# Mutations in an antibody Fv against RlpA

Target, the endolytic peptidoglycan transglycosylase RlpA from Gammaproteobacteria: MKYIFFVFCLVNSSVFAQVGTASLYADRFQGQKTTSGERYNPSQATAAHSSLPFGTKVQVTNLETNKSTVVRINDRGAYGRHLIDLSRAAAQEIGLTPKQGACKVKIKVLK

Starting Fv: VH: QVQLVQSGAEVKKPGASVKVSCKAFGYTFTSYFIHWVRQAPGQGLEWVGWINPDNGETNYAQKFQGRVTMTRDTSISTAYMELSRLRSDDTAVYYCARAKTLKSPFPIWGQGTMVTVSS VL: DIQMTQSPSSVSASVGDRVTIACRASESIYHNLNWYQQRPGKAPQLLIYAADSLQSGVPSRFSGSGSGTDFTLTINSLQPEDFATYYCQQVGDPRVTFGGGTKLEIK

A model of the two together, with the target as the first chain:
């Protein structure tokens, strides 16, 4: 006699949320090839992450300003405790300035 | 198993050129940048430049512009650095190193190639 | 190019001491700072990457801190094998630069 258990798991977006440090690209990286093969454009909402698939959409919320933006992962980087490296445009949207250099963020992977 | 193996020591006269090779083992050669770093006797590390083996794109330190050429042969997983119009202050150990991205550290280095420039 | 100023240029210390080495960038490099150890006659070995992350296999007595322009390498409880030269490296620009080095000598 075989028993098959089907467990319905309610998956909510908070399970995929991560908290960590965001930083940003220097402007001189403009035109340099990212790991995805796309060239870095500081005016586009893109980011580097250590493992998320390229093309993944991620909501990034600056925990100091409560401002959010959506970025597309197109690069590798953001090693160690540094969760995500943002394009200039994405950093501006959440109030992360080059002078600040880093801020605490929460990221949430979008479907 | 991942390693970079460099060509042997060279002795050159001022005004000559030298070409140092760096052969990659144990990984996909075109997936990593190759950097060149030199160190004169008793001195610090000096970055020379990088090459992207996938497309041959290069970037050189300003002081080497016009004297250095970095190339690669993907069929034998080998990067090259050629330095021309040698002078005595080019005497150094020349290292290759790999980096995953332009913002990555260099965890893997070649053993170094001593280049001596003397009259 | 981004200039990296490393201090001190040399330090004398005893086994068991705590040593702190400083590195300053001429402009913000955010967290894009690595530390290397070089023993005489050997290629450099990576210690710390991304300012404060310990490379695999490196003893926990090594630590890094800082962001922006000011960075520190700390060695707690100095061991005999730690007498070497230390270099910081910025990768916050497409053109890489190294600090001038800090030679750590036995007192």
């Amino acid at each position: 006699m075989k028993y098959i258990f089907f467990v319905f798991c309610l998956v909510n977006s908070s399970v995929f949320a991560q908290v960590g440090t965001a930083s940003l690209y220097a402007d001189r990286f403009q035109g340099q090839k990212t790991t995805s093969g796309e060239r870095y454009n500081p005016s586009q909402a893109t980011a580097a992450h250590s493992s998320l698939p390229f093309g993944t959409k991620v909501q990034v919320t600056n925990l100091e300003t409560n401002k959010s933006t959506v970025v597309r992962i197109n690069d590798r980087g953001a090693y160690g405790r540094h969760l995500i490296d943002l394009s200039r445009a994405a950093a501006q949207e959440i109030g992360l300035t080059p002078k600040q250099g880093a801020c605490k963020v929460k990221i949430k992977v979008l479907k | 198993q991942v390693q970079l193996v460099q060509s042997g020591a060279e002795v050159k006269k001022p005004g000559a050129s030298v070409k140092v090779s760096c052969k990659a083992f144990g990984y996909t050669f075109t997936s990593y940048f190759i950097h060149w770093v030199r160190q004169a006797p008793g001195q610090g590390l000096e970055w020379v430049g990088w090459i992207n083996p996938d497309n041959g794109e290069t970037n050189y330190a300003q002081k080497f512009q016009g004297r250095v050429t970095m190339t690669r042969d993907t069929s034998i997983s080998t990067a090259y650095m050629e330095l021309s119009r040698l002078r005595s202050d080019d005497t150094a150990v020349y290292y290759c190193a790999r980096a995953k991205t332009l913002k990555s550290p260099f965890p893997i280095w070649g053993q170094g190639t001593m280049v001596t420039v003397s009259s | 190019d981004i200039q990296m100023t490393q201090s001190p240029s040399s330090v004398s210390a005893s086994v068991g001491d705590r040593v702190t080495i400083a590195c300053r960038a001429s402009e913000s490099i955010y967290h894009n700072l690595n530390w290397y150890q070089q023993r005489p006659g050997k290629a450099p070995q990576l210690l710390i990457y991304a300012a404060d992350s310990l490379q695999s296999g490196v003893p926990s007595r090594f630590s890094g801190s800082g962001s922006g322009t000011d960075f520190t390498l700390t060695i707690n409880s100095l061991q005999p094998e730690d007498f070497a030269t230390y270099y910081c490296q910025q990768v916050g620009d497409p053109r890489v630069t190294f600090g001038g080095g800090t030679k750590l000598e036995i007192k």

None of these binders has been made or assayed, so all structures and binding effects are computed predictions. Binder residues carry H: for the heavy chain or L: for the light chain, and unprefixed residues belong to the target. Numbering is sequential along each chain.

The site combines aromatic side chains (Tyr25, Phe29, Tyr79) with basic ones (Arg28, Arg39, Arg76, Arg81) and the acidic Asp85. In the starting model, CDR-H3 reaches the aromatics and Asp85, CDR-L3 covers the helical Arg28 and Phe29, and binder carboxylates pair with Arg28, Arg39 and Arg81. Each variant is built on and compared with the baseline, the best design so far.

## 1. H:K103P

The H:K103P variant is predicted to bind the target far worse. In CDR-H3, H:Lys103 lays its aliphatic stem against Tyr25 and Phe29 and forms a salt bridge with Asp85. The variant cannot be placed reliably, but proline has neither that reach nor that charge, and it may also distort the loop. The starting design remains the baseline.

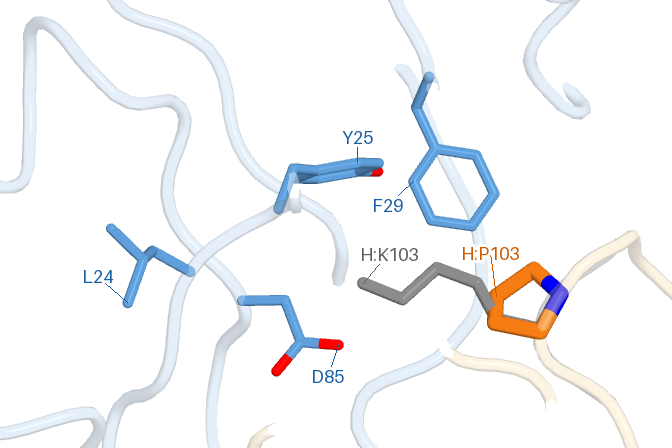
H:K103P laid onto the earlier design's pose near Tyr25, Phe29 and Asp85, with the old side chain gray, the new one orange and target residues blue. These views use one predicted model apiece and draw its polar contacts as dashes; some don't hold up in repeat predictions, and the text doesn't count them.

## 2. L:Y49I

When L:Y49I goes into the binder, predicted affinity falls. The framework residue L:Tyr49 rests against Tyr79 in a target loop. The isoleucine's position is uncertain, though a shorter, branched side chain plausibly makes a poorer partner for that ring. Tyrosine stays.

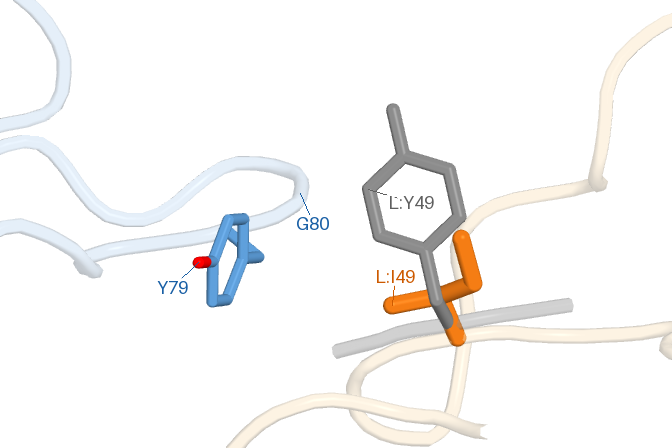
L:Y49I beside target Tyr79 and Gly80.

## 3. L:P94L

Status of L:P94L: predicted affinity is greatly diminished versus the baseline. L:Pro94 in CDR-L3 nestles against Arg28, Phe29 and Gln32, while the leucine variant has no dependable binding geometry. Leucine keeps the position nonpolar, so hydrophobicity alone appears insufficient here. The mutation is dropped.

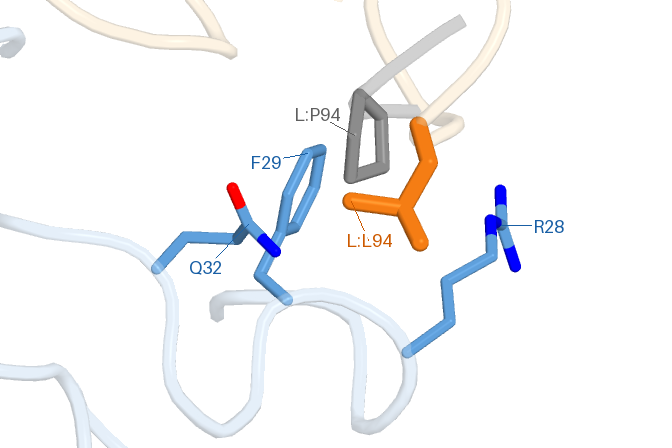
L:P94L with target Arg28, Phe29 and Gln32.

## 4. H:K100G + L:H31N + L:D93N

In the H:K100G + L:H31N + L:D93N variant, the modelled interaction is weakened. In the baseline, H:Lys100 grazes Tyr79, L:His31 lies against His82, and L:Asp93 forms a salt bridge with Arg28. The new contacts are unresolved. Neutralizing the aspartate, removing the histidine ring or loosening CDR-H3 with glycine could each contribute, and none is kept.

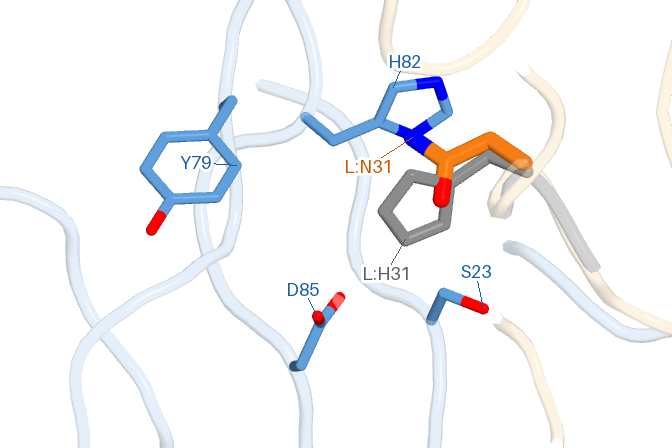
L:H31N laid onto the earlier design's pose, with target Ser23, Tyr79, His82 and Asp85.

## 5. H:F33Y

Judged against the baseline, H:F33Y confers improved predicted binding. H:Phe33 in CDR-H1 has no persistent target contact, and tyrosine only brushes Lys33. The added hydroxyl may suit this polar edge, but so light a contact does not fully explain the gain. H:Tyr33 joins the baseline.

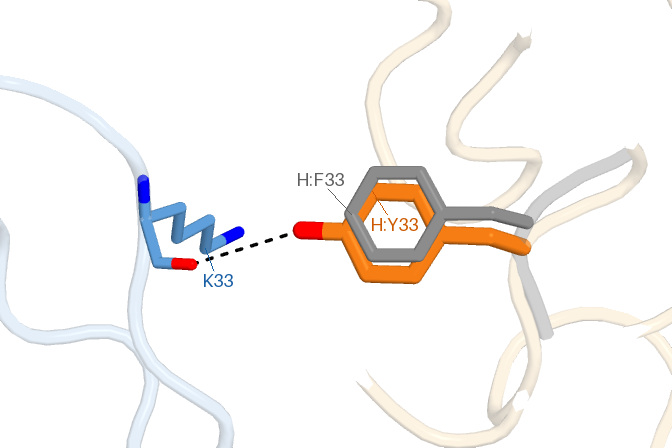
H:F33Y next to target Lys33.

## 6. H:E57R + H:T101Y + L:E27D

H:E57R + H:T101Y + L:E27D, when placed in the baseline, shifts predicted binding sharply for the worse. H:Glu57 and L:Glu27 form salt bridges with Arg39 and Arg28 respectively, and H:Thr101 leans on Arg76. Without a trustworthy model of the variant, the causes are conjecture: arginine may repel Arg39, tyrosine may crowd the Arg76 loop, and aspartate may fall short of Arg28. The set is discarded.

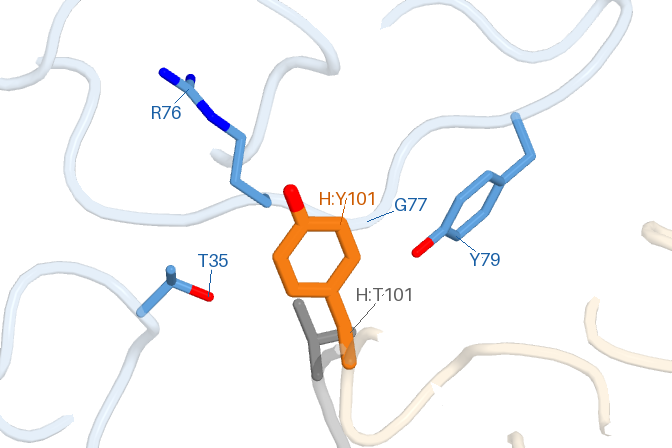
H:T101Y among target Thr35, Arg76, Gly77 and Tyr79.

## 7. L:G92K

The L:G92K variant is expected to bind far worse. L:Gly92 in CDR-L3 sits just within reach of Ala26 and Phe29. Lysine's placement is unclear, but there may be little room for a side chain, and its charge could be unwelcome near Arg28. Glycine stays.

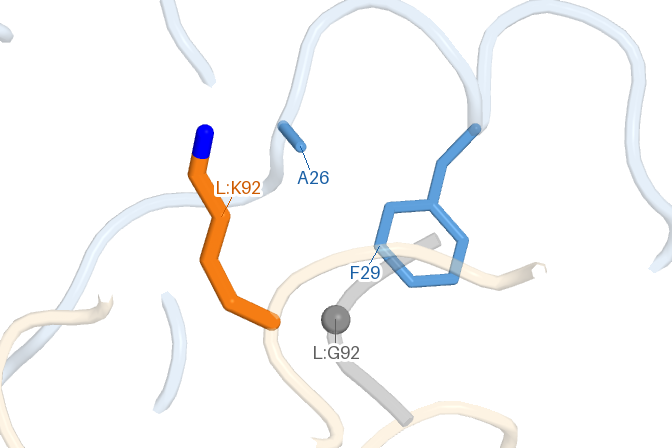
L:G92K beside target Ala26 and Phe29.

## 8. H:N55D

With H:N55D in the binder, predicted affinity rises substantially. H:Asn55 in CDR-H2 only skims Lys33, whereas aspartate forms a salt bridge with it. The two side chains are nearly the same size, so the gain likely comes from adding a complementary charge without disturbing the fit. H:Asp55 is carried forward alongside H:Tyr33.

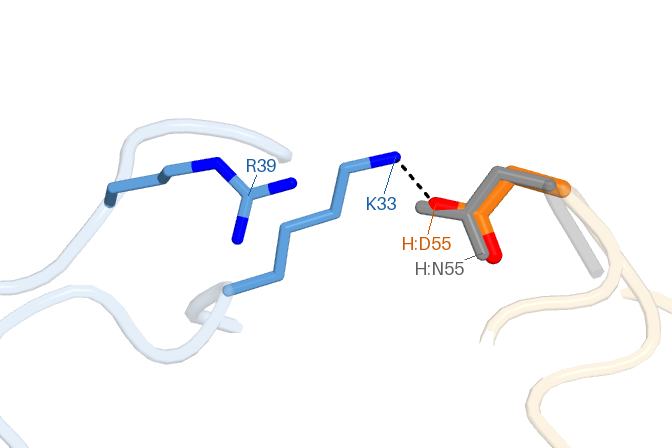
H:N55D with target Lys33 and Arg39.

## 9. H:L102S

Status of H:L102S: computed affinity is far below the baseline. H:Leu102 in CDR-H3 fits against Phe29 and Gln32, and serine hardly reaches either. A small polar side chain presumably gives up the nonpolar burial that leucine provides over the phenyl ring. Leucine is retained.

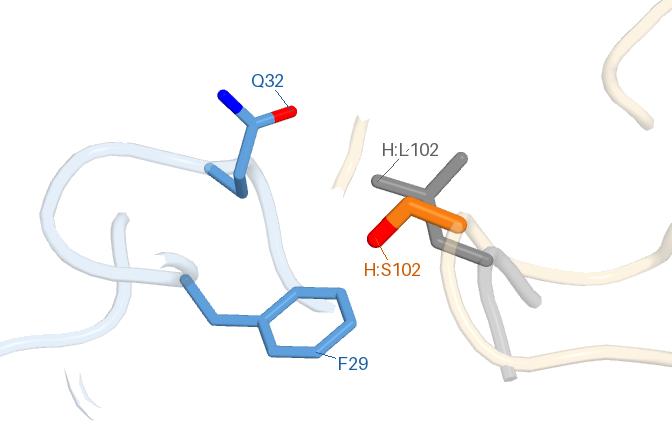
H:L102S near target Phe29 and Gln32.

## 10. L:P94A

In the L:P94A variant, the predicted interaction is severely weakened. No well-defined arrangement replaces proline's contacts with Arg28, Phe29 and Gln32. Since both alanine and leucine fare badly, excess bulk is unlikely to be the whole explanation. Both may sacrifice proline's shape and backbone restraint with nothing in return. The baseline is unchanged.

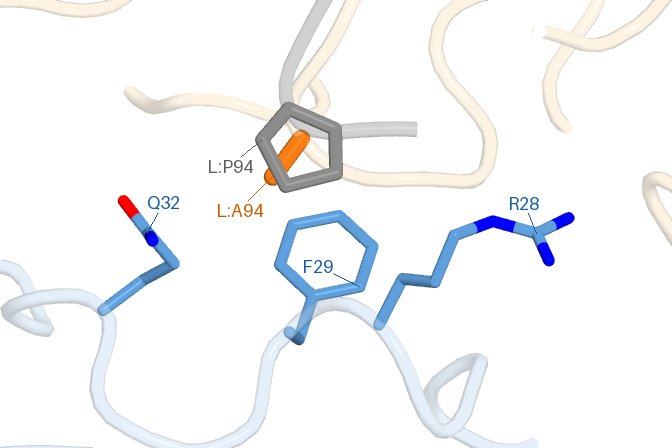
L:P94A facing target Arg28, Phe29 and Gln32.

## 11. L:P94K

Judged against the baseline, L:P94K confers greatly diminished predicted binding. The proline ring that meets Arg28, Phe29 and Gln32 is again removed, and the resulting complex is uncertain. Lysine also brings positive charge close to Arg28, which may add repulsion. The mutation is not kept.

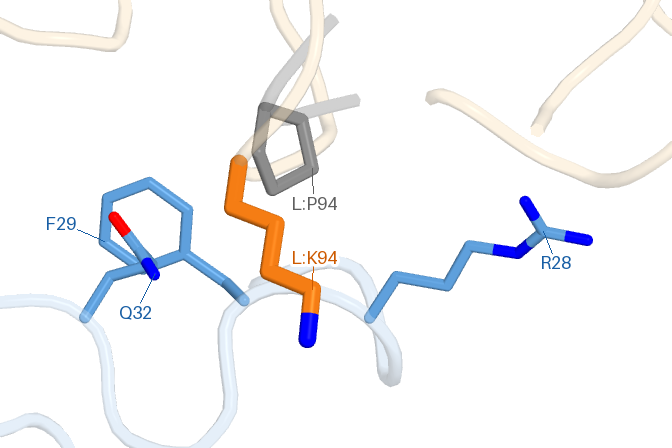
L:P94K alongside target Arg28, Phe29 and Gln32.

## 12. H:N52K + H:K100L + H:K103R

H:N52K + H:K100L + H:K103R, when placed in the baseline, shifts predicted binding unfavorably. H:Arg103 keeps lysine's contacts with Tyr25, Phe29 and Asp85, adding a salt bridge to Asp75 and hydrogen bonds to Tyr25 and the Arg76 backbone. The backbones of L:Ser28 and L:Gly92 also gain hydrogen bonds to Arg28.

Meanwhile, H:Lys52 loses asparagine's faint contact with Lys33, and H:Leu100 grazes Arg76 and Tyr79 where lysine grazes Thr35 and Tyr79. The contacts alone do not explain the decline, though a new positive charge near Lys33 is a possible cost. The combination is set aside.

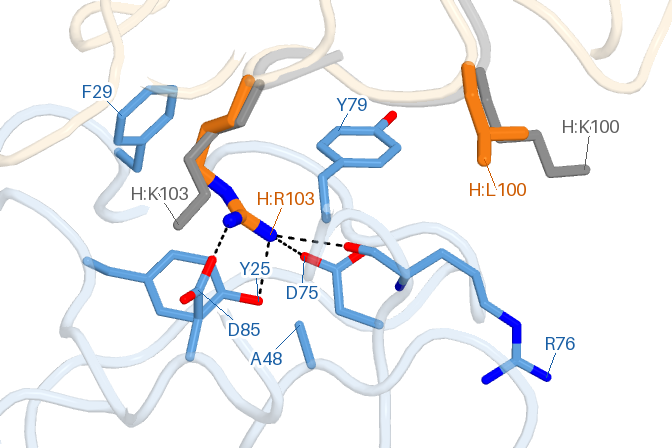
H:K103R and H:K100L with target Tyr25, Phe29, Asp75, Arg76, Tyr79 and Asp85.

## 13. H:K103V

The H:K103V variant is predicted to bind much worse. Valine still touches Phe29 but loses lysine's contact with Tyr25 and its salt bridge to Asp85. A short hydrophobic group seems to do only part of the job at a position that calls for length and positive charge. Valine is rejected.

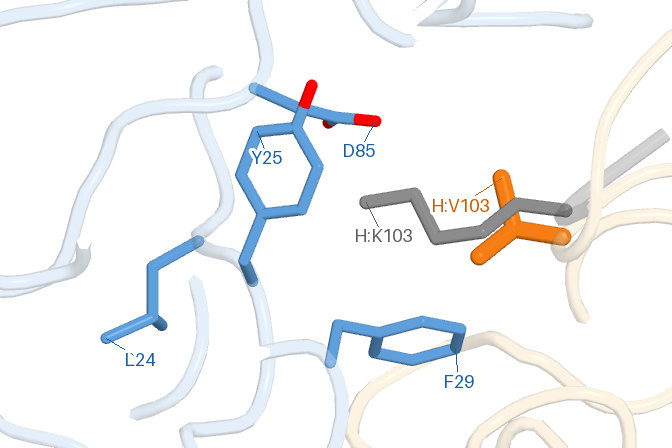
H:K103V near target Leu24, Tyr25, Phe29 and Asp85.

## 14. H:T101P + H:K103R + L:P94Q

When H:T101P + H:K103R + L:P94Q goes into the binder, predicted affinity rises. H:Pro101 trades threonine's contact with Arg76 for one with Thr34, and its backbone hydrogen-bonds to Gln32. H:Arg103 preserves the aromatic packing, while its broad guanidinium group pairs with Asp75 as well as Asp85. It also hydrogen-bonds to Tyr25 and the backbones of Arg76 and Gly77.

L:Gln94 stays against Phe29 and Gln32 and hydrogen-bonds to the backbones of Arg28 and Gln30. Its neutral amide may repay the loss of proline in a way that leucine, alanine and lysine cannot. Elsewhere, H:Trp50 settles against Gln32, H:Lys100 against Tyr79 and H:Leu102 against Tyr25, while H:Ser104 loses its hydrogen bond to Tyr79. All three mutations enter the baseline, and none can be credited individually.

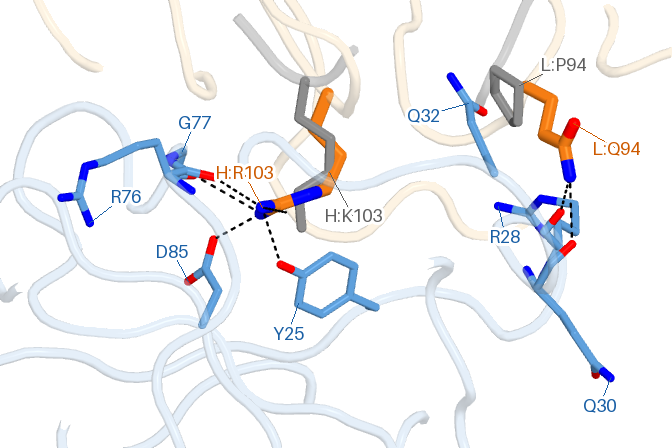
H:K103R and L:P94Q with target Tyr25, Arg28, Gln30, Gln32, Arg76, Gly77 and Asp85.

## 15. H:Y33F

Status of H:Y33F: predicted affinity is sharply diminished versus the baseline. H:Tyr33 makes only glancing contact with Gln32 and Lys33, yet without its hydroxyl the Fv has no reliable placement. The direction agrees with variant 5, although the contacts leave the size of the effect unexplained. Tyrosine stays.

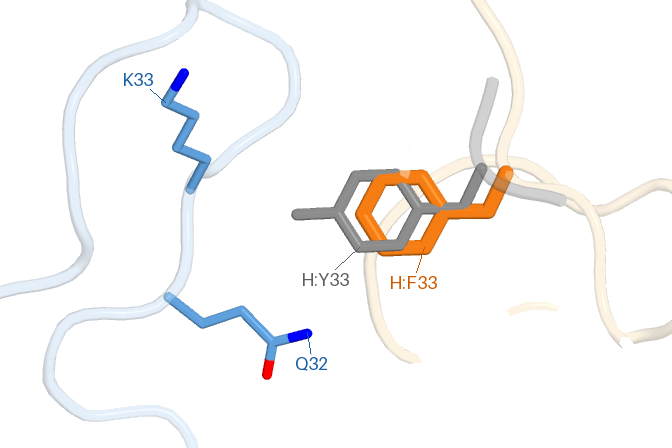
H:Y33F beside target Gln32 and Lys33.

## 16. H:N52K + H:P101T + L:Q94A

In the H:N52K + H:P101T + L:Q94A variant, the computed interaction is greatly weakened. The bound geometry is uncertain. Alanine cannot supply glutamine's side-chain hydrogen bonds, threonine may undo proline's fit at Gln32 and Thr34, and lysine replaces a neutral residue bordering Lys33. Any of these could matter, and the baseline stands.

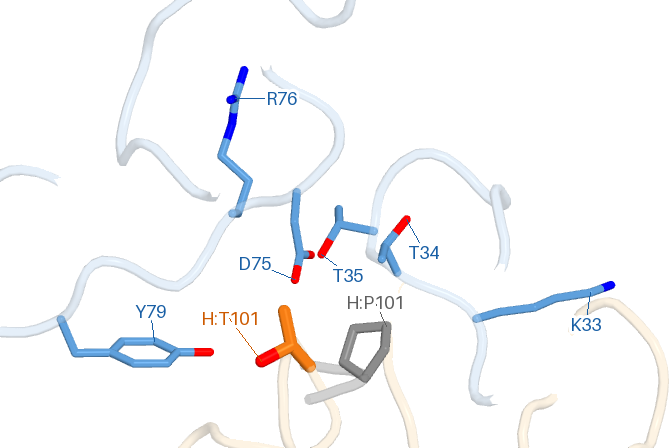
H:P101T laid onto the earlier design's pose, near target Lys33, Thr34, Thr35 and Arg76.

## 17. H:R103P

Judged against the baseline, H:R103P confers far weaker predicted binding. The variant has no convincing docked arrangement, and proline lacks the chemistry for arginine's salt bridges to Asp75 and Asp85 or its hydrogen bonds to Tyr25, Arg76 and Gly77. As in variant 1, lost reach and charge are likely causes. Arginine is retained.

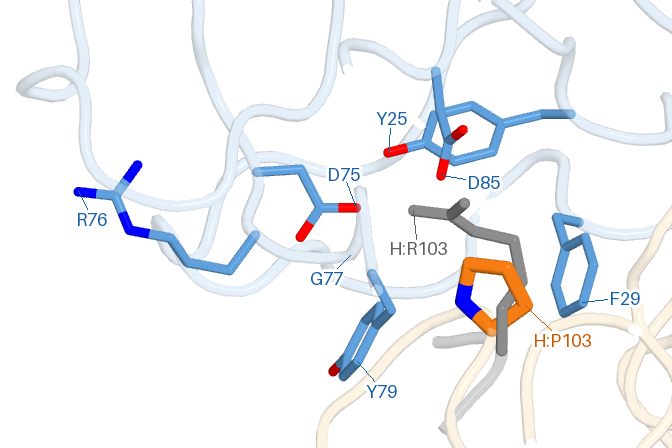
H:R103P among target Tyr25, Phe29, Asp75, Arg76, Gly77 and Asp85.

## 18. H:R103W

H:R103W, when placed in the baseline, shifts predicted binding strongly for the worse. Tryptophan might in principle pack against Tyr25 and Phe29 as arginine does, but its contacts cannot be assigned. Its rigid, neutral ring probably fits poorly and leaves Asp75 and Asp85 without a countercharge from the binder. Arginine stays.

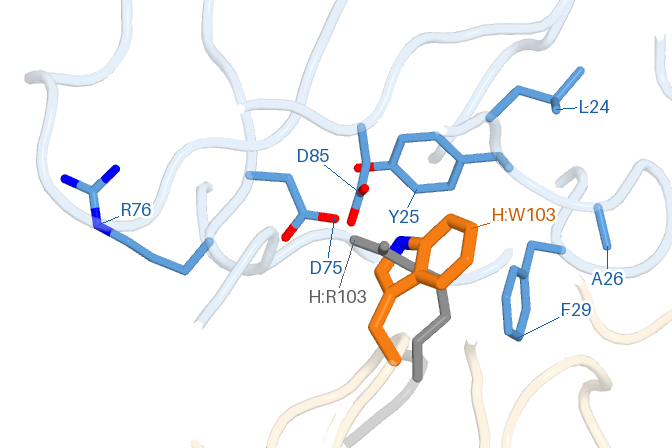
H:R103W with target Tyr25, Phe29, Asp75, Arg76 and Asp85.

## The best design and what the target favors

The best design is variant 14, which carries H:F33Y + H:N55D + H:T101P + H:K103R + L:P94Q and is predicted to bind far better than the start, with a confidently modelled interface.

Final Fv: VH: QVQLVQSGAEVKKPGASVKVSCKAFGYTFTSYYIHWVRQAPGQGLEWVGWINPDDGETNYAQKFQGRVTMTRDTSISTAYMELSRLRSDDTAVYYCARAKPLRSPFPIWGQGTMVTVSS VL: DIQMTQSPSSVSASVGDRVTIACRASESIYHNLNWYQQRPGKAPQLLIYAADSLQSGVPSRFSGSGSGTDFTLTINSLQPEDFATYYCQQVGDQRVTFGGGTKLEIK

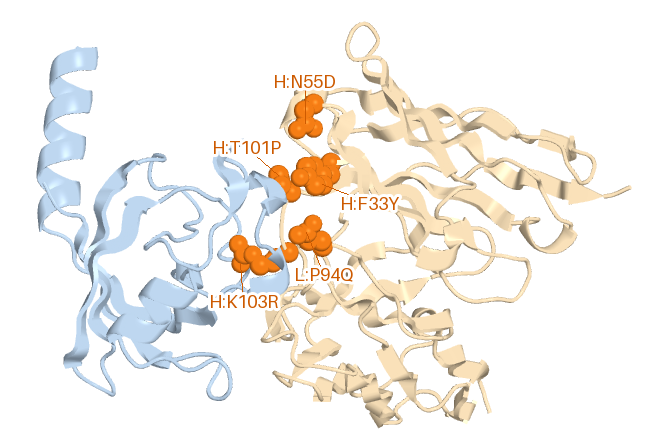
The whole final complex, with the target pale blue, the binder pale orange and side chains that differ from the start as orange spheres.

The predictions favor a long, positively charged side chain at H:103 that can cross Tyr25 and Phe29 to reach Asp85, with arginine also engaging Asp75. Beside it, they favor leucine's nonpolar bulk at H:102. Around the basic parts of the site, the best model places carboxylates: H:Asp55 at Lys33, H:Glu57 at Arg39, L:Glu27 and L:Asp93 at Arg28, and L:Asp52 at Arg81. Of these, only H:Asp55 is examined in isolation.

Tyrosine is preferred at H:33 and at L:49, where it meets Tyr79, and glycine is preferred to lysine at L:92. L:94 suits proline, or a hydrogen-bonding glutamine in the company of H:Pro101 and H:Arg103. L:Tyr30 and L:His31 extend the modelled interface with ring contacts around Leu24 and His82 respectively.

The predictions disfavor proline, valine or tryptophan at H:103, serine at H:102, and leucine, alanine or lysine at L:94. They also suggest avoiding new positive charges near Arg28 and, less certainly because those mutations come in combinations, near Lys33 and Arg39.